Designing a nanobody against formamidopyrimidine-DNA glycosylase

The target is formamidopyrimidine-DNA glycosylase from Shewanella sp., a repair enzyme that removes oxidized bases from DNA.

Target sequence: PELPEVEVTRQGIAPHLVEQTVVDLVIRNASLRWPVPELAKQIIGQTIRQVRRRAKYLLIDTDAGTSIVHLGMSGSLRILPHDTPVEKHDHIDLVLANGRILRFNDPRRFGAWLWCQLPEEAHPLLEKLGPEPLTDAFNVNQLAAALAGKKKAIKLCLMDNHIVVGVGNIYANEALFAAGIHPEAEAGKIDIERLTVLVAEVKQILAHAIKQGGTTLKDFTNAEGKPGYFAQKLHVYGRGGETCTQCGNLLSEIRLGQRTTVFCGICQTR

Starting nanobody: QVQLQESGGGLVQAGGSLRLSCAASGSISSNDSMGWYRQAPGKQREFVAISMGRRTYYAGSVKGRFTISRDNAKNTVYLQMNSLEPEDTAVYYCNVYQGVDKYWGQGTQVTVSA

Co-folded model of the target and the binder:
């Protein structure tokens, strides 16, 4: 899941968790990206105050601390009746007093379920992250300052979570196309007018993806649905060798930072 | 709609026992959550014990001393409270969840004297 899918997950589960009392945390397999800490059970007896997101981390807040949850590559969360049969890869249940559970399924076990009693800005996984793209903290002045003197390709900088969180390979390709910027353009030499467009296109593309994901919110209470899954309309990503939707020229494909990068050589300039 | 009637509260000396009862009106499934919360003066209401289906759950502070049980035929939940401590002094509330709806009793006072 990318940032839009994680935000849709937050929106889908939060109404079922906020102000609910946790009565158990069932850990069937603690062996995720990091071992699930025993201290995570301090959530038992707590009331959930809110469900937040930072980058791709879901943060479930209580007065005693915060559960930090990451979906990895294959993880999913659902709200189910407490007596729903356990399936393969159902590793963790957060049991609520109202008879519902939040169930974590993760076939590849690259996700995480951690516990934090410190301010989130002090947590090693969160402390050095850049701004959230859909907030005013991500703006042209902040981006220009972060890129000053950088000789790296703009695409690599845009995907750097220390500069801005949540712009993955798909959305970096799409935003650079929409802004007319070549992915290999030297980041520090892109003028402020072009960065203004890029910031706007990043925000628009991510906000649109989240809005489209809103059609899946009912799937979070369905044991058979795929919550957070939604189709995306893409202009360049995965379309190397096809025609550009804007000018008809053939899309170029290169590898940049070991990632497939697709762009239009006519529409996107250095 | 569910109405809840608690009984069994009172004054007891430390080390003593009490048994609370809560009778529910209406149709209650064995899988519906029924249980007990408590609120001491100046503190937030806290979870004590919950019964749902074949499972029971207890707050850490009462585990081993309190036992929740349920008579589904009578729509009644009980809380057996043993080895009572002054810190158990609170108003005890019966609670039922049915889907998104939650229902509370009026509360019954438990006072544990030193």
């Amino acid at each position: 899941p990318e940032l839009p899918e994680v935000e849709v997950t937050r929106q889908g589960i939060a109404p079922h968790l906020v102000e609910q009392t946790v009565v158990d945390l069932v850990i069937r397999n603690a062996s995720l990206r990091w071992p699930v800490p025993e201290l995570a059970k301090q959530i038992i007896g707590q009331t959930i105050r809110q469900v937040r997101r930072r980058a791709k981390y879901l943060l479930i807040d209580t007065d005693a601390g915060t559960s930090i949850v990451h979906l990895g590559m294959s993880g999913s969360l659902r709200i189910l009746p407490h007596d729903t049969p356990v399936e393969k890869h159902d590793h963790i249940d957060l049991v609520l007093a109202n008879g519902r559970i939040l169930r974590f399924n993760d076939p590849r076990r690259f996700g995480a379920w951690l516990w934090c009693q410190l301010p989130e800005e002090a947590h090693p996984l969160l402390e050095k992250l850049g701004p959230e793209p859909l907030t005013d903290a991500f703006n042209v002045n902040q981006l220009a300052a972060a890129l000053a003197g950088k000789k790296k390709a703009i695409k690599l900088c845009l995907m750097d979570n220390h500069i801005v969180v949540g712009v993955g390979n798909i959305y970096a390709n799409e935003a650079l196309f929409a802004a007319g910027i070549h992915p290999e353009a030297e980041a520090g030499k892109i003028d402020i007018e072009r960065l203004t467009v890029l910031v706007a296109e990043v925000k628009q593309i991510l906000a649109h993806a989240i809005k489209q994901g809103g059609t899946t919110l009912k799937d979070f209470t369905n044991a058979e649905g795929k919550p957070g899954y939604f189709a995306q309309k893409l202009h360049v990503y995965g379309r190397g060798g096809e025609t550009c939707t804007q000018c008809g020229n053939l899309l170029s494909e290169i590898r940049l930072g070991q990632r497939t990068t697709v762009f239009c050589g006519i529409c996107q300039t250095r | 709609q569910v109405q809840l009637q608690e009984s069994g509260g009172g004054l007891v000396q430390a080390g003593g026992s009490l048994r609370l009862s809560c009778a529910a009106s209406g149709s209650i499934s064995s899988n519906d959550s029924m249980g007990w919360y408590r609120q001491a003066p100046g503190k937030q209401r806290e979870f004590v014990a919950i019964s749902m289906g074949r499972r029971t759950y207890y707050a850490g502070s009462v585990k081993g001393r309190f036992t929740i049980s349920r008579d589904n035929a009578k729509n009644t939940v009980y809380l057996q409270m043993n080895s009572l401590e002054p810190e158990d002094t609170a108003v005890y509330y019966c609670n039922v969840y049915q889907g998104v709806d939650k229902y509370w009793g009026q509360g019954t006072q438990v006072t544990v004297s030193a």

The site combines strands, bearing target Thr21, Val23, Asp24 and Val95, with loops bearing His82, Asp83, Ala97 and Asn98. Numbering is sequential along each chain and follows no antibody scheme. All structures and binding outcomes here come from prediction, not measurement.

In the starting binder's CDR1, Asn31 hydrogen-bonds to target Asp83 and Ser33 to the backbone of target Ala97. Met52 and Tyr57 in CDR2 and Tyr97 in CDR3 supply packing. From the framework, Phe47 rests on target Thr21 and Val23, and Gln44 hydrogen-bonds to target Arg49. Each design is built from the best one so far, called the template.

1. Tyr57→Leu replaces the CDR2 ring that lies across target Val23, Asp24 and Val95. Carrying it, the binder forms a predicted interaction far weaker than the template's. No reliable pose emerges, which suggests that hydrophobicity alone cannot replace a flat ring on these strands.

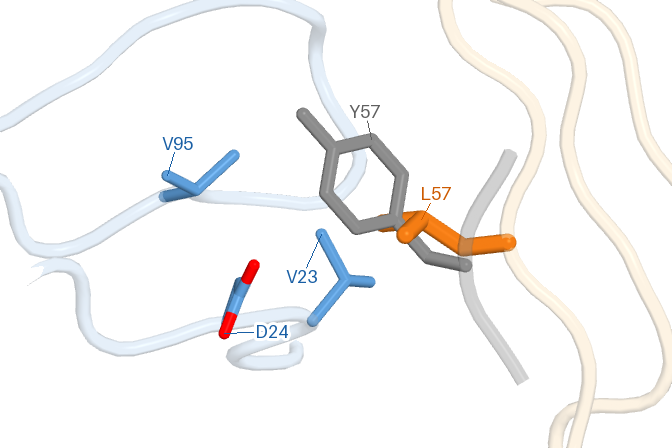
Tyr57→Leu beside target Val23, Asp24 and Val95, with the old side chain gray, the new one orange and target residues blue. Dashes in these pictures mark polar contacts in a single prediction; a bond that most other predictions lack is treated as absent in the text.

2. Arg55→Lys changes a CDR2 residue that has no consistent target contact. Adding this substitution is expected to make binding tighter. The lysine keeps the positive charge and only grazes target His82, a contact too slight to explain the gain. This design becomes the template.

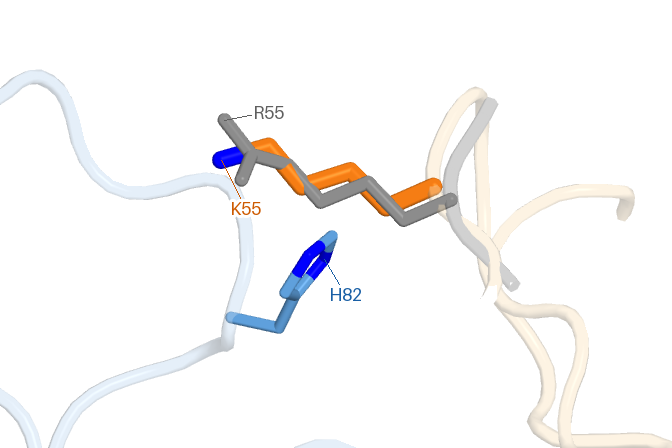
Arg55→Lys beside target His82.

3. Ser33→Thr and Tyr57→Asn come together. The serine bonds to the backbone of target Ala97 and touches Asn98, while the tyrosine covers target Val23, Asp24 and Val95. Per the model, the pair probably lowers affinity greatly. The binder cannot be placed with confidence. Loss of the ring is a plausible cause, given design 1, but threonine may contribute.

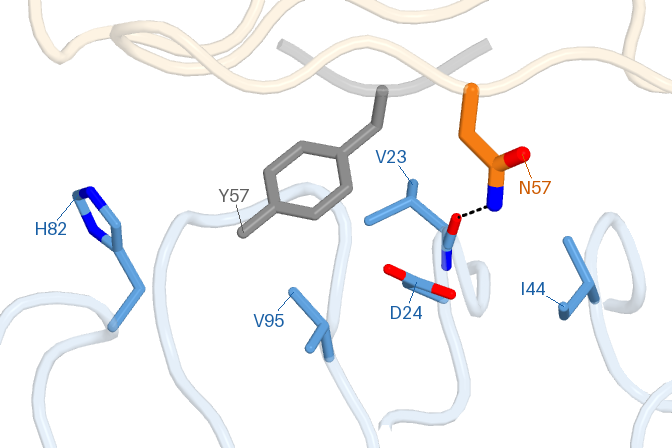
Tyr57→Asn with target Val23, Asp24, Ile44, His82 and Val95.

4. Met52→Glu alters a CDR2 side chain nestled against target His82, Ala97 and Gly99. Following this substitution, predicted binding is sharply reduced. There is no dependable pose to inspect, but a carboxylate is probably costly to strip of water where methionine packs comfortably.

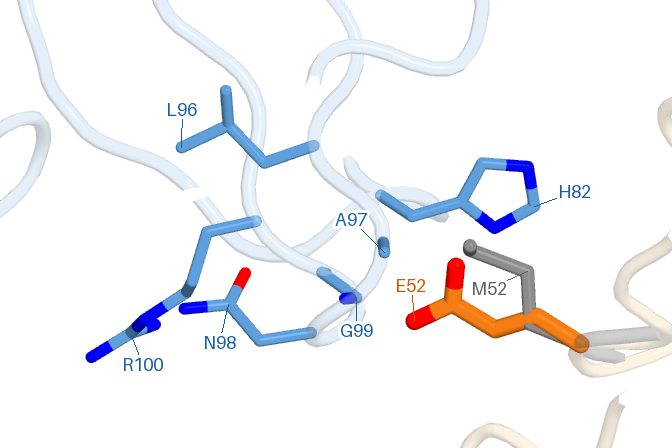
Met52→Glu laid onto the template's pose, with target residues including His82, Ala97 and Gly99.

5. Tyr57→His exchanges the ring over target Val23, Asp24 and Val95 for a smaller one. Assessed against the target, the design ranks above the template in predicted binding. Histidine keeps those contacts and adds a hydrogen bond to target Asp24. Elsewhere, binder Phe47 gains contact with target Gly45, binder Ile50 with target Val23, and binder Met52 with target Val95. A compact, polar ring seems to satisfy the aspartate while letting its neighbors settle closer. His57 joins Lys55 in the template.

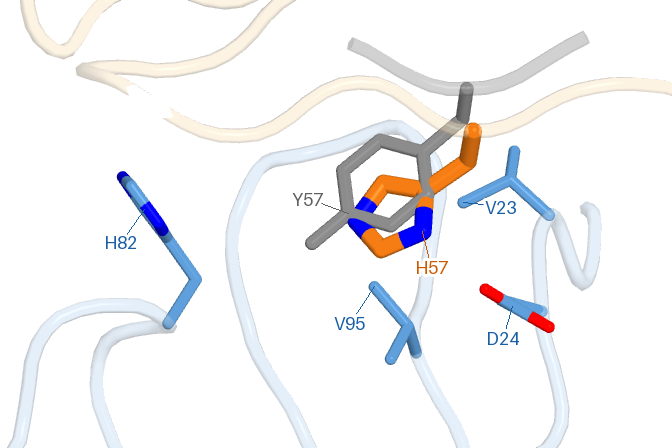
Tyr57→His with target Val23, Asp24, His82 and Val95.

6. Asn31→Asp changes a CDR1 residue that, in this template, only brushes target His82 and Asp83. With it, the binder forms a modelled interaction that roughly matches the template's. The new negative charge lies near that of target Asp83, yet costs little, perhaps because water screens the repulsion. The template keeps Asn31.

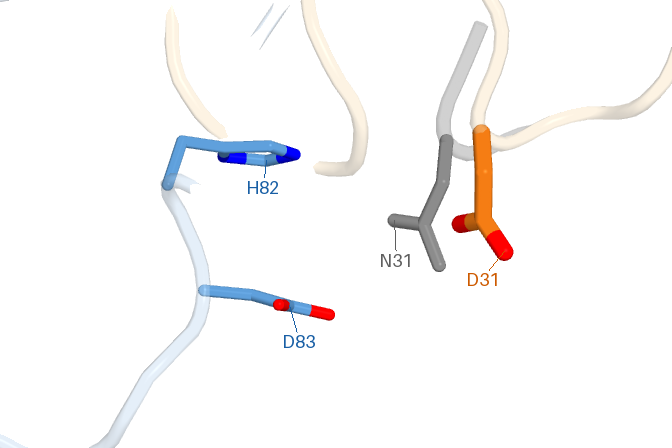
Asn31→Asp beside target His82 and Asp83.

7. Tyr97→Lys replaces the CDR3 ring resting on target Ala97 and Asn98. Introducing it is expected to make binding much weaker. The prediction yields no convincing pose. A flexible, charged chain probably cannot supply the broad face that tyrosine presents to this loop.

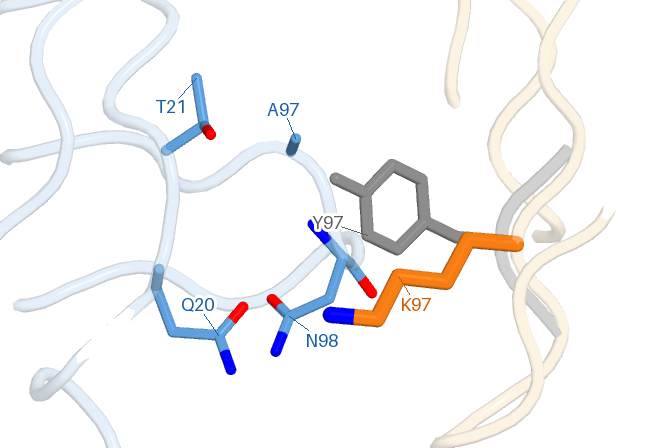
Tyr97→Lys laid onto the template's pose, with target Gln20, Thr21, Ala97 and Asn98.

8. Ile50→Glu changes a CDR2 residue in contact with target Val23 and Ala97. According to the model, it probably lowers affinity by a wide margin. The binder's placement becomes uncertain. Both target side chains are nonpolar, so they likely offer a buried charge no compensation.

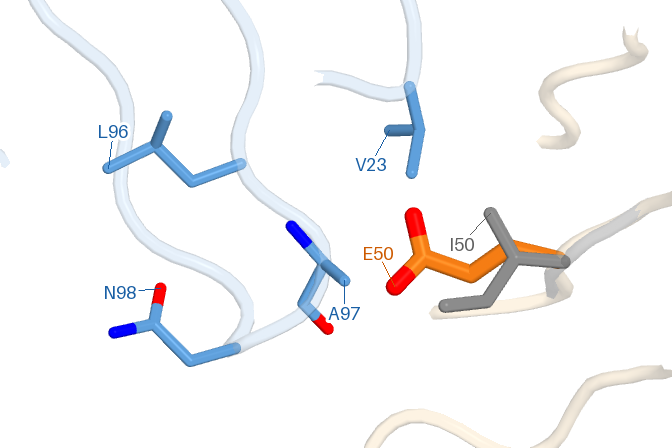
Ile50→Glu laid onto the template's pose, with target Val23, Leu96, Ala97 and Asn98.

9. Gly53→Ala adds a methyl group where CDR2 skims target His82. After this substitution, computed binding is greatly reduced. The pose shifts, Ala53 finds no lasting contact, and binder Lys55 loses a hydrogen bond that it makes in the template to the backbone of target His82. Glycine may permit a loop shape or close approach that alanine disturbs.

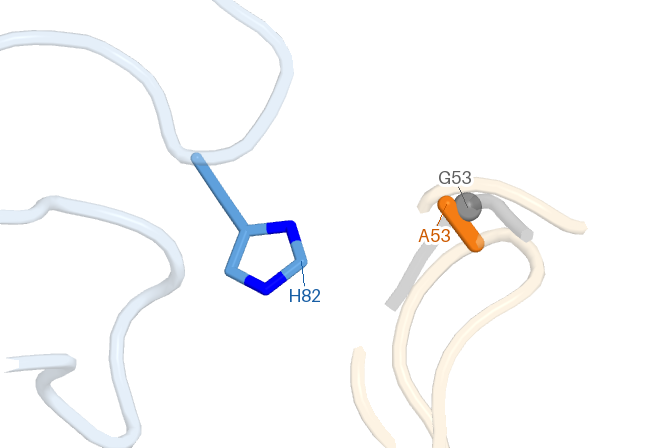
Gly53→Ala beside target His82.

10. Gly53→Ser and Tyr97→Gln alter the light contact with target His82 and the ring on target Ala97 and Asn98. The prediction places this design below the template. Ser53 still grazes the histidine. Gln97 retains the loop contacts and hydrogen-bonds to target Gln20, while binder Lys102 gains a bond to the backbone of target Glu19. Extra hydrogen bonds thus need not improve a design, though the loss cannot be assigned to either substitution.

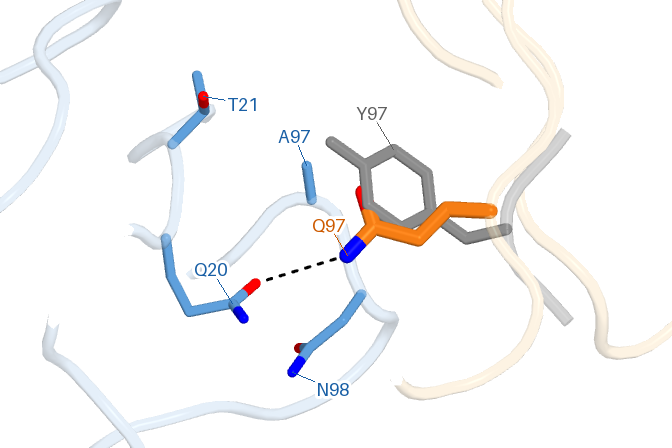
Tyr97→Gln with target Gln20, Thr21, Ala97 and Asn98.

11. Ser33→Pro is paired with Val100→Asp. The serine hydrogen-bonds to the backbone of target Ala97, and the valine, in CDR3, has no regular target partner. Carrying both, the binder forms a predicted interaction stronger than the template's. Pro33 gives up the bond and fits against target Asn98 and Gly99, while Asp100 just reaches target Asn98. Proline may help by packing and by stiffening CDR1, but its effect is not separated from the aspartate's. Both enter the template.

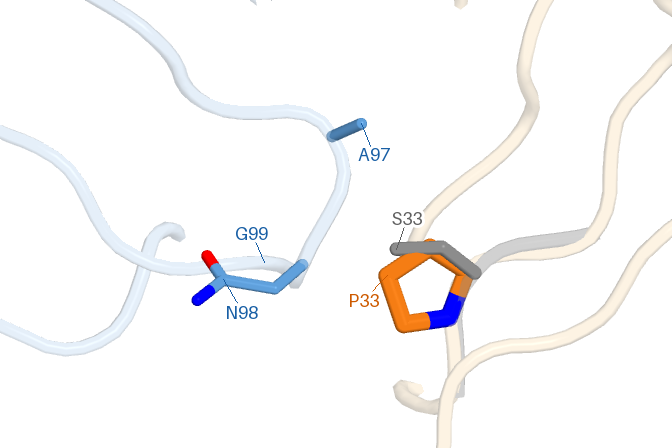
Ser33→Pro with target Ala97, Asn98 and Gly99.

12. Ile50→Met puts an unbranched chain where isoleucine meets target Val23 and Ala97. Adding it is expected to leave binding about the same. Met50 touches target Ala97 but no longer Val23, and binder Asn31 gains contact with target His82. The position appears to accept another sizeable nonpolar residue. The template keeps Ile50.

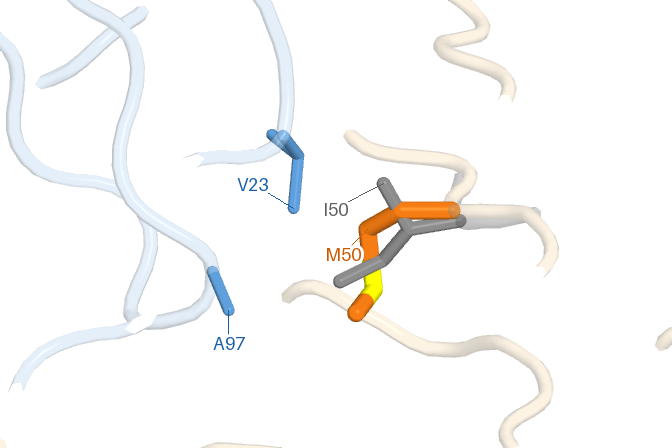
Ile50→Met beside target Val23 and Ala97.

13. Met52→Gln replaces the side chain now lying against target His82, Val95 and Gly99. Per the model, this probably cuts affinity severely. Gln52 makes only a glancing contact with target Val23. Binder Asn31 loses the hydrogen bond it has in this template to target Asp83, and binder Pro33 leaves target Gly99. Since neutral glutamine fares poorly as glutamate does, polarity rather than charge alone is the likely problem.

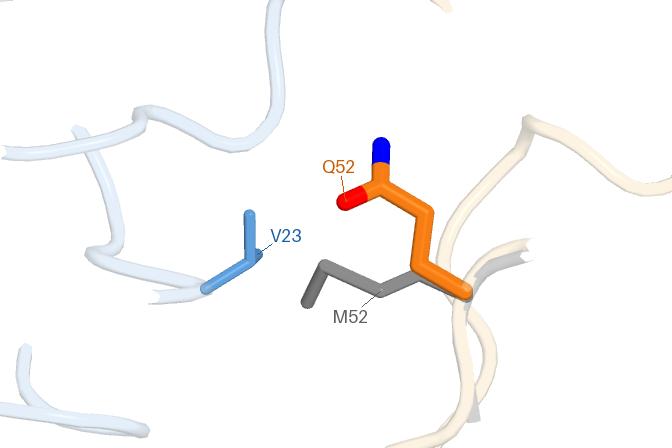
Met52→Gln beside target Val23, with the template laid onto the new pose.

14. Ile50→Pro and Tyr58→Phe both fall in CDR2. The isoleucine sits against target Val23 and Ala97, and the tyrosine lightly touches target Val23 and Ile44. Following these substitutions, modelled binding is much reduced. No trustworthy pose results. Proline may distort the binder's strand, although the missing hydroxyl at position 58 could also matter.

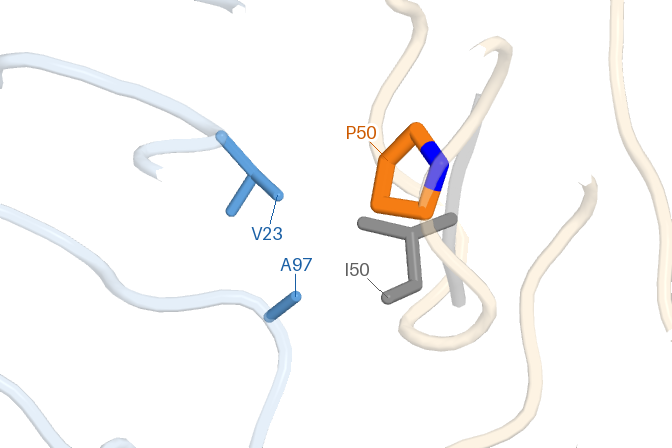
Ile50→Pro beside target Val23 and Ala97.

15. Ile50→Val and Tyr97→Leu change the isoleucine on target Val23 and Ala97 and the ring on target Ala97 and Asn98. Computed binding puts the pair far below the template. The pose is unresolved. Both replacements are nonpolar but smaller, so they may leave gaps around target Ala97. Neither is tested alone.

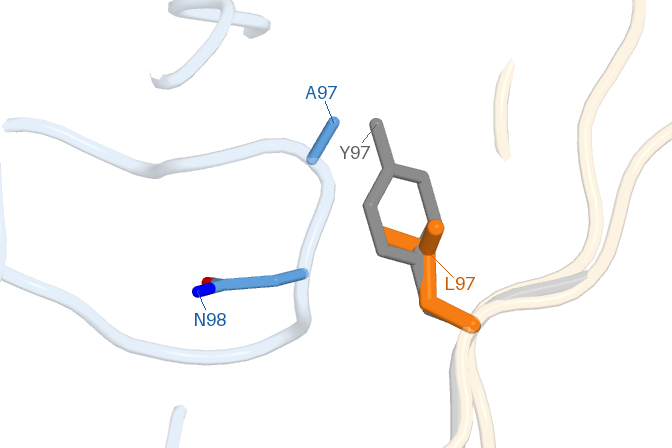
Tyr97→Leu laid onto the template's pose, with target Ala97 and Asn98.

16. Pro33→Ser and His57→Tyr restore two starting residues. The proline contacts target Asn98 and Gly99, while the histidine covers target Val23, Asp24 and Val95 and bonds to Asp24. With these reversions, the binder forms a predicted interaction weaker than the template's. Ser33 regains its bond to the backbone of target Ala97, and Tyr57 covers the strands without bonding to target Asp24. Binder Phe47 trades target Gly45 for Thr21, binder Met52 regains target Ala97, and binder Ile50 loses target Val23 and Ala97. This largely undoes the packing changes of design 5, consistent with a role for histidine, though either reversion may contribute.

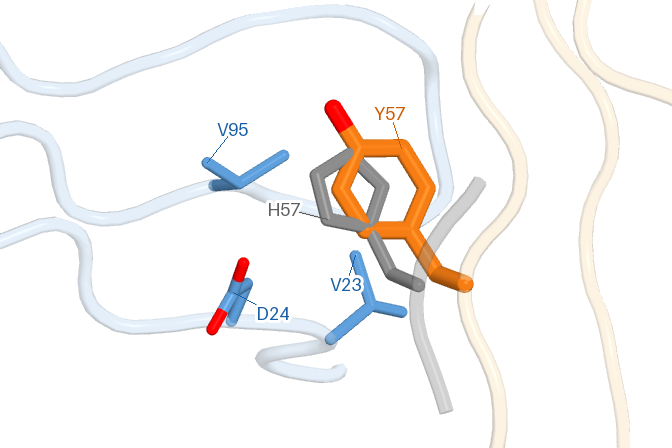
His57→Tyr with target Val23, Asp24 and Val95.

17. Tyr58→Gln and Tyr97→Arg replace two rings, the first brushing target Val23 and Ile44, the second resting on target Ala97 and Asn98. Adding the pair is expected to make binding far weaker. The model settles on no clear pose. The result resembles design 7 and suggests that positive charge suits binder position 97 poorly, but Gln58 may share responsibility.

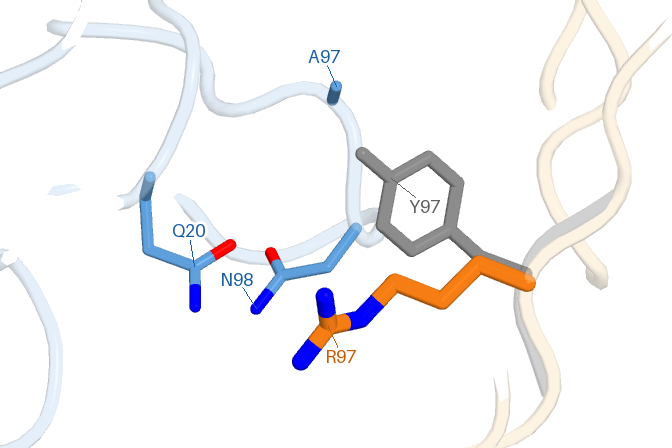
Tyr97→Arg laid onto the template's pose, with target Gln20, Ala97 and Asn98.

The best overall is design 11, which carries Ser33→Pro, Arg55→Lys, Tyr57→His and Val100→Asp. Its predicted binding is far better than the starting nanobody's, and its interface is modelled with confidence.

Final sequence: QVQLQESGGGLVQAGGSLRLSCAASGSISSNDPMGWYRQAPGKQREFVAISMGRKTHYAGSVKGRFTISRDNAKNTVYLQMNSLEPEDTAVYYCNVYQGDDKYWGQGTQVTVSA

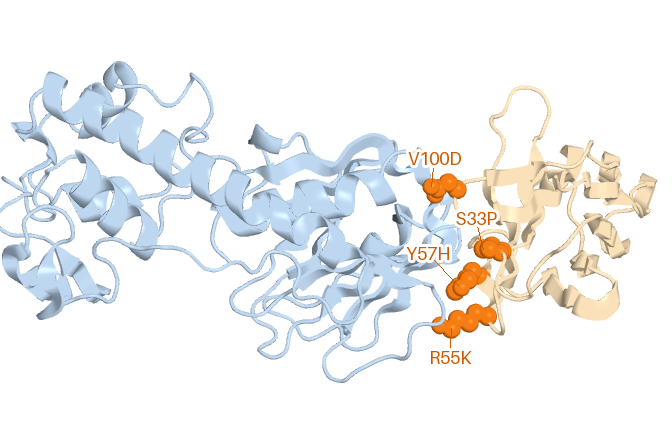
The final complex, with the target pale blue, the binder pale orange and side chains that differ from the start as orange spheres.

The predictions favor a binder whose CDR2 carries much of the interface through close, largely nonpolar packing. Position 50 suits isoleucine or methionine against target Ala97, and position 52 suits methionine against target His82, Val95 and Gly99. Position 57 prefers a flat ring, best of those tried a histidine that also bonds to target Asp24. In CDR3, tyrosine remains the preferred residue at position 97, against target Ala97 and Asn98.

Around this core, the predictions favor glycine at binder position 53, lysine at 55 within reach of the backbone of target His82, and Pro33 together with Asp100. Binder Asn31 bonds to target Asp83 but tolerates aspartate. Framework Phe47 covers target Val23 and Gly45, with alternatives untested. The changes to avoid, by these predictions, are charge at binder positions 50 and 97, polar replacements for Met52, loss of the ring at 57 and added bulk at 53.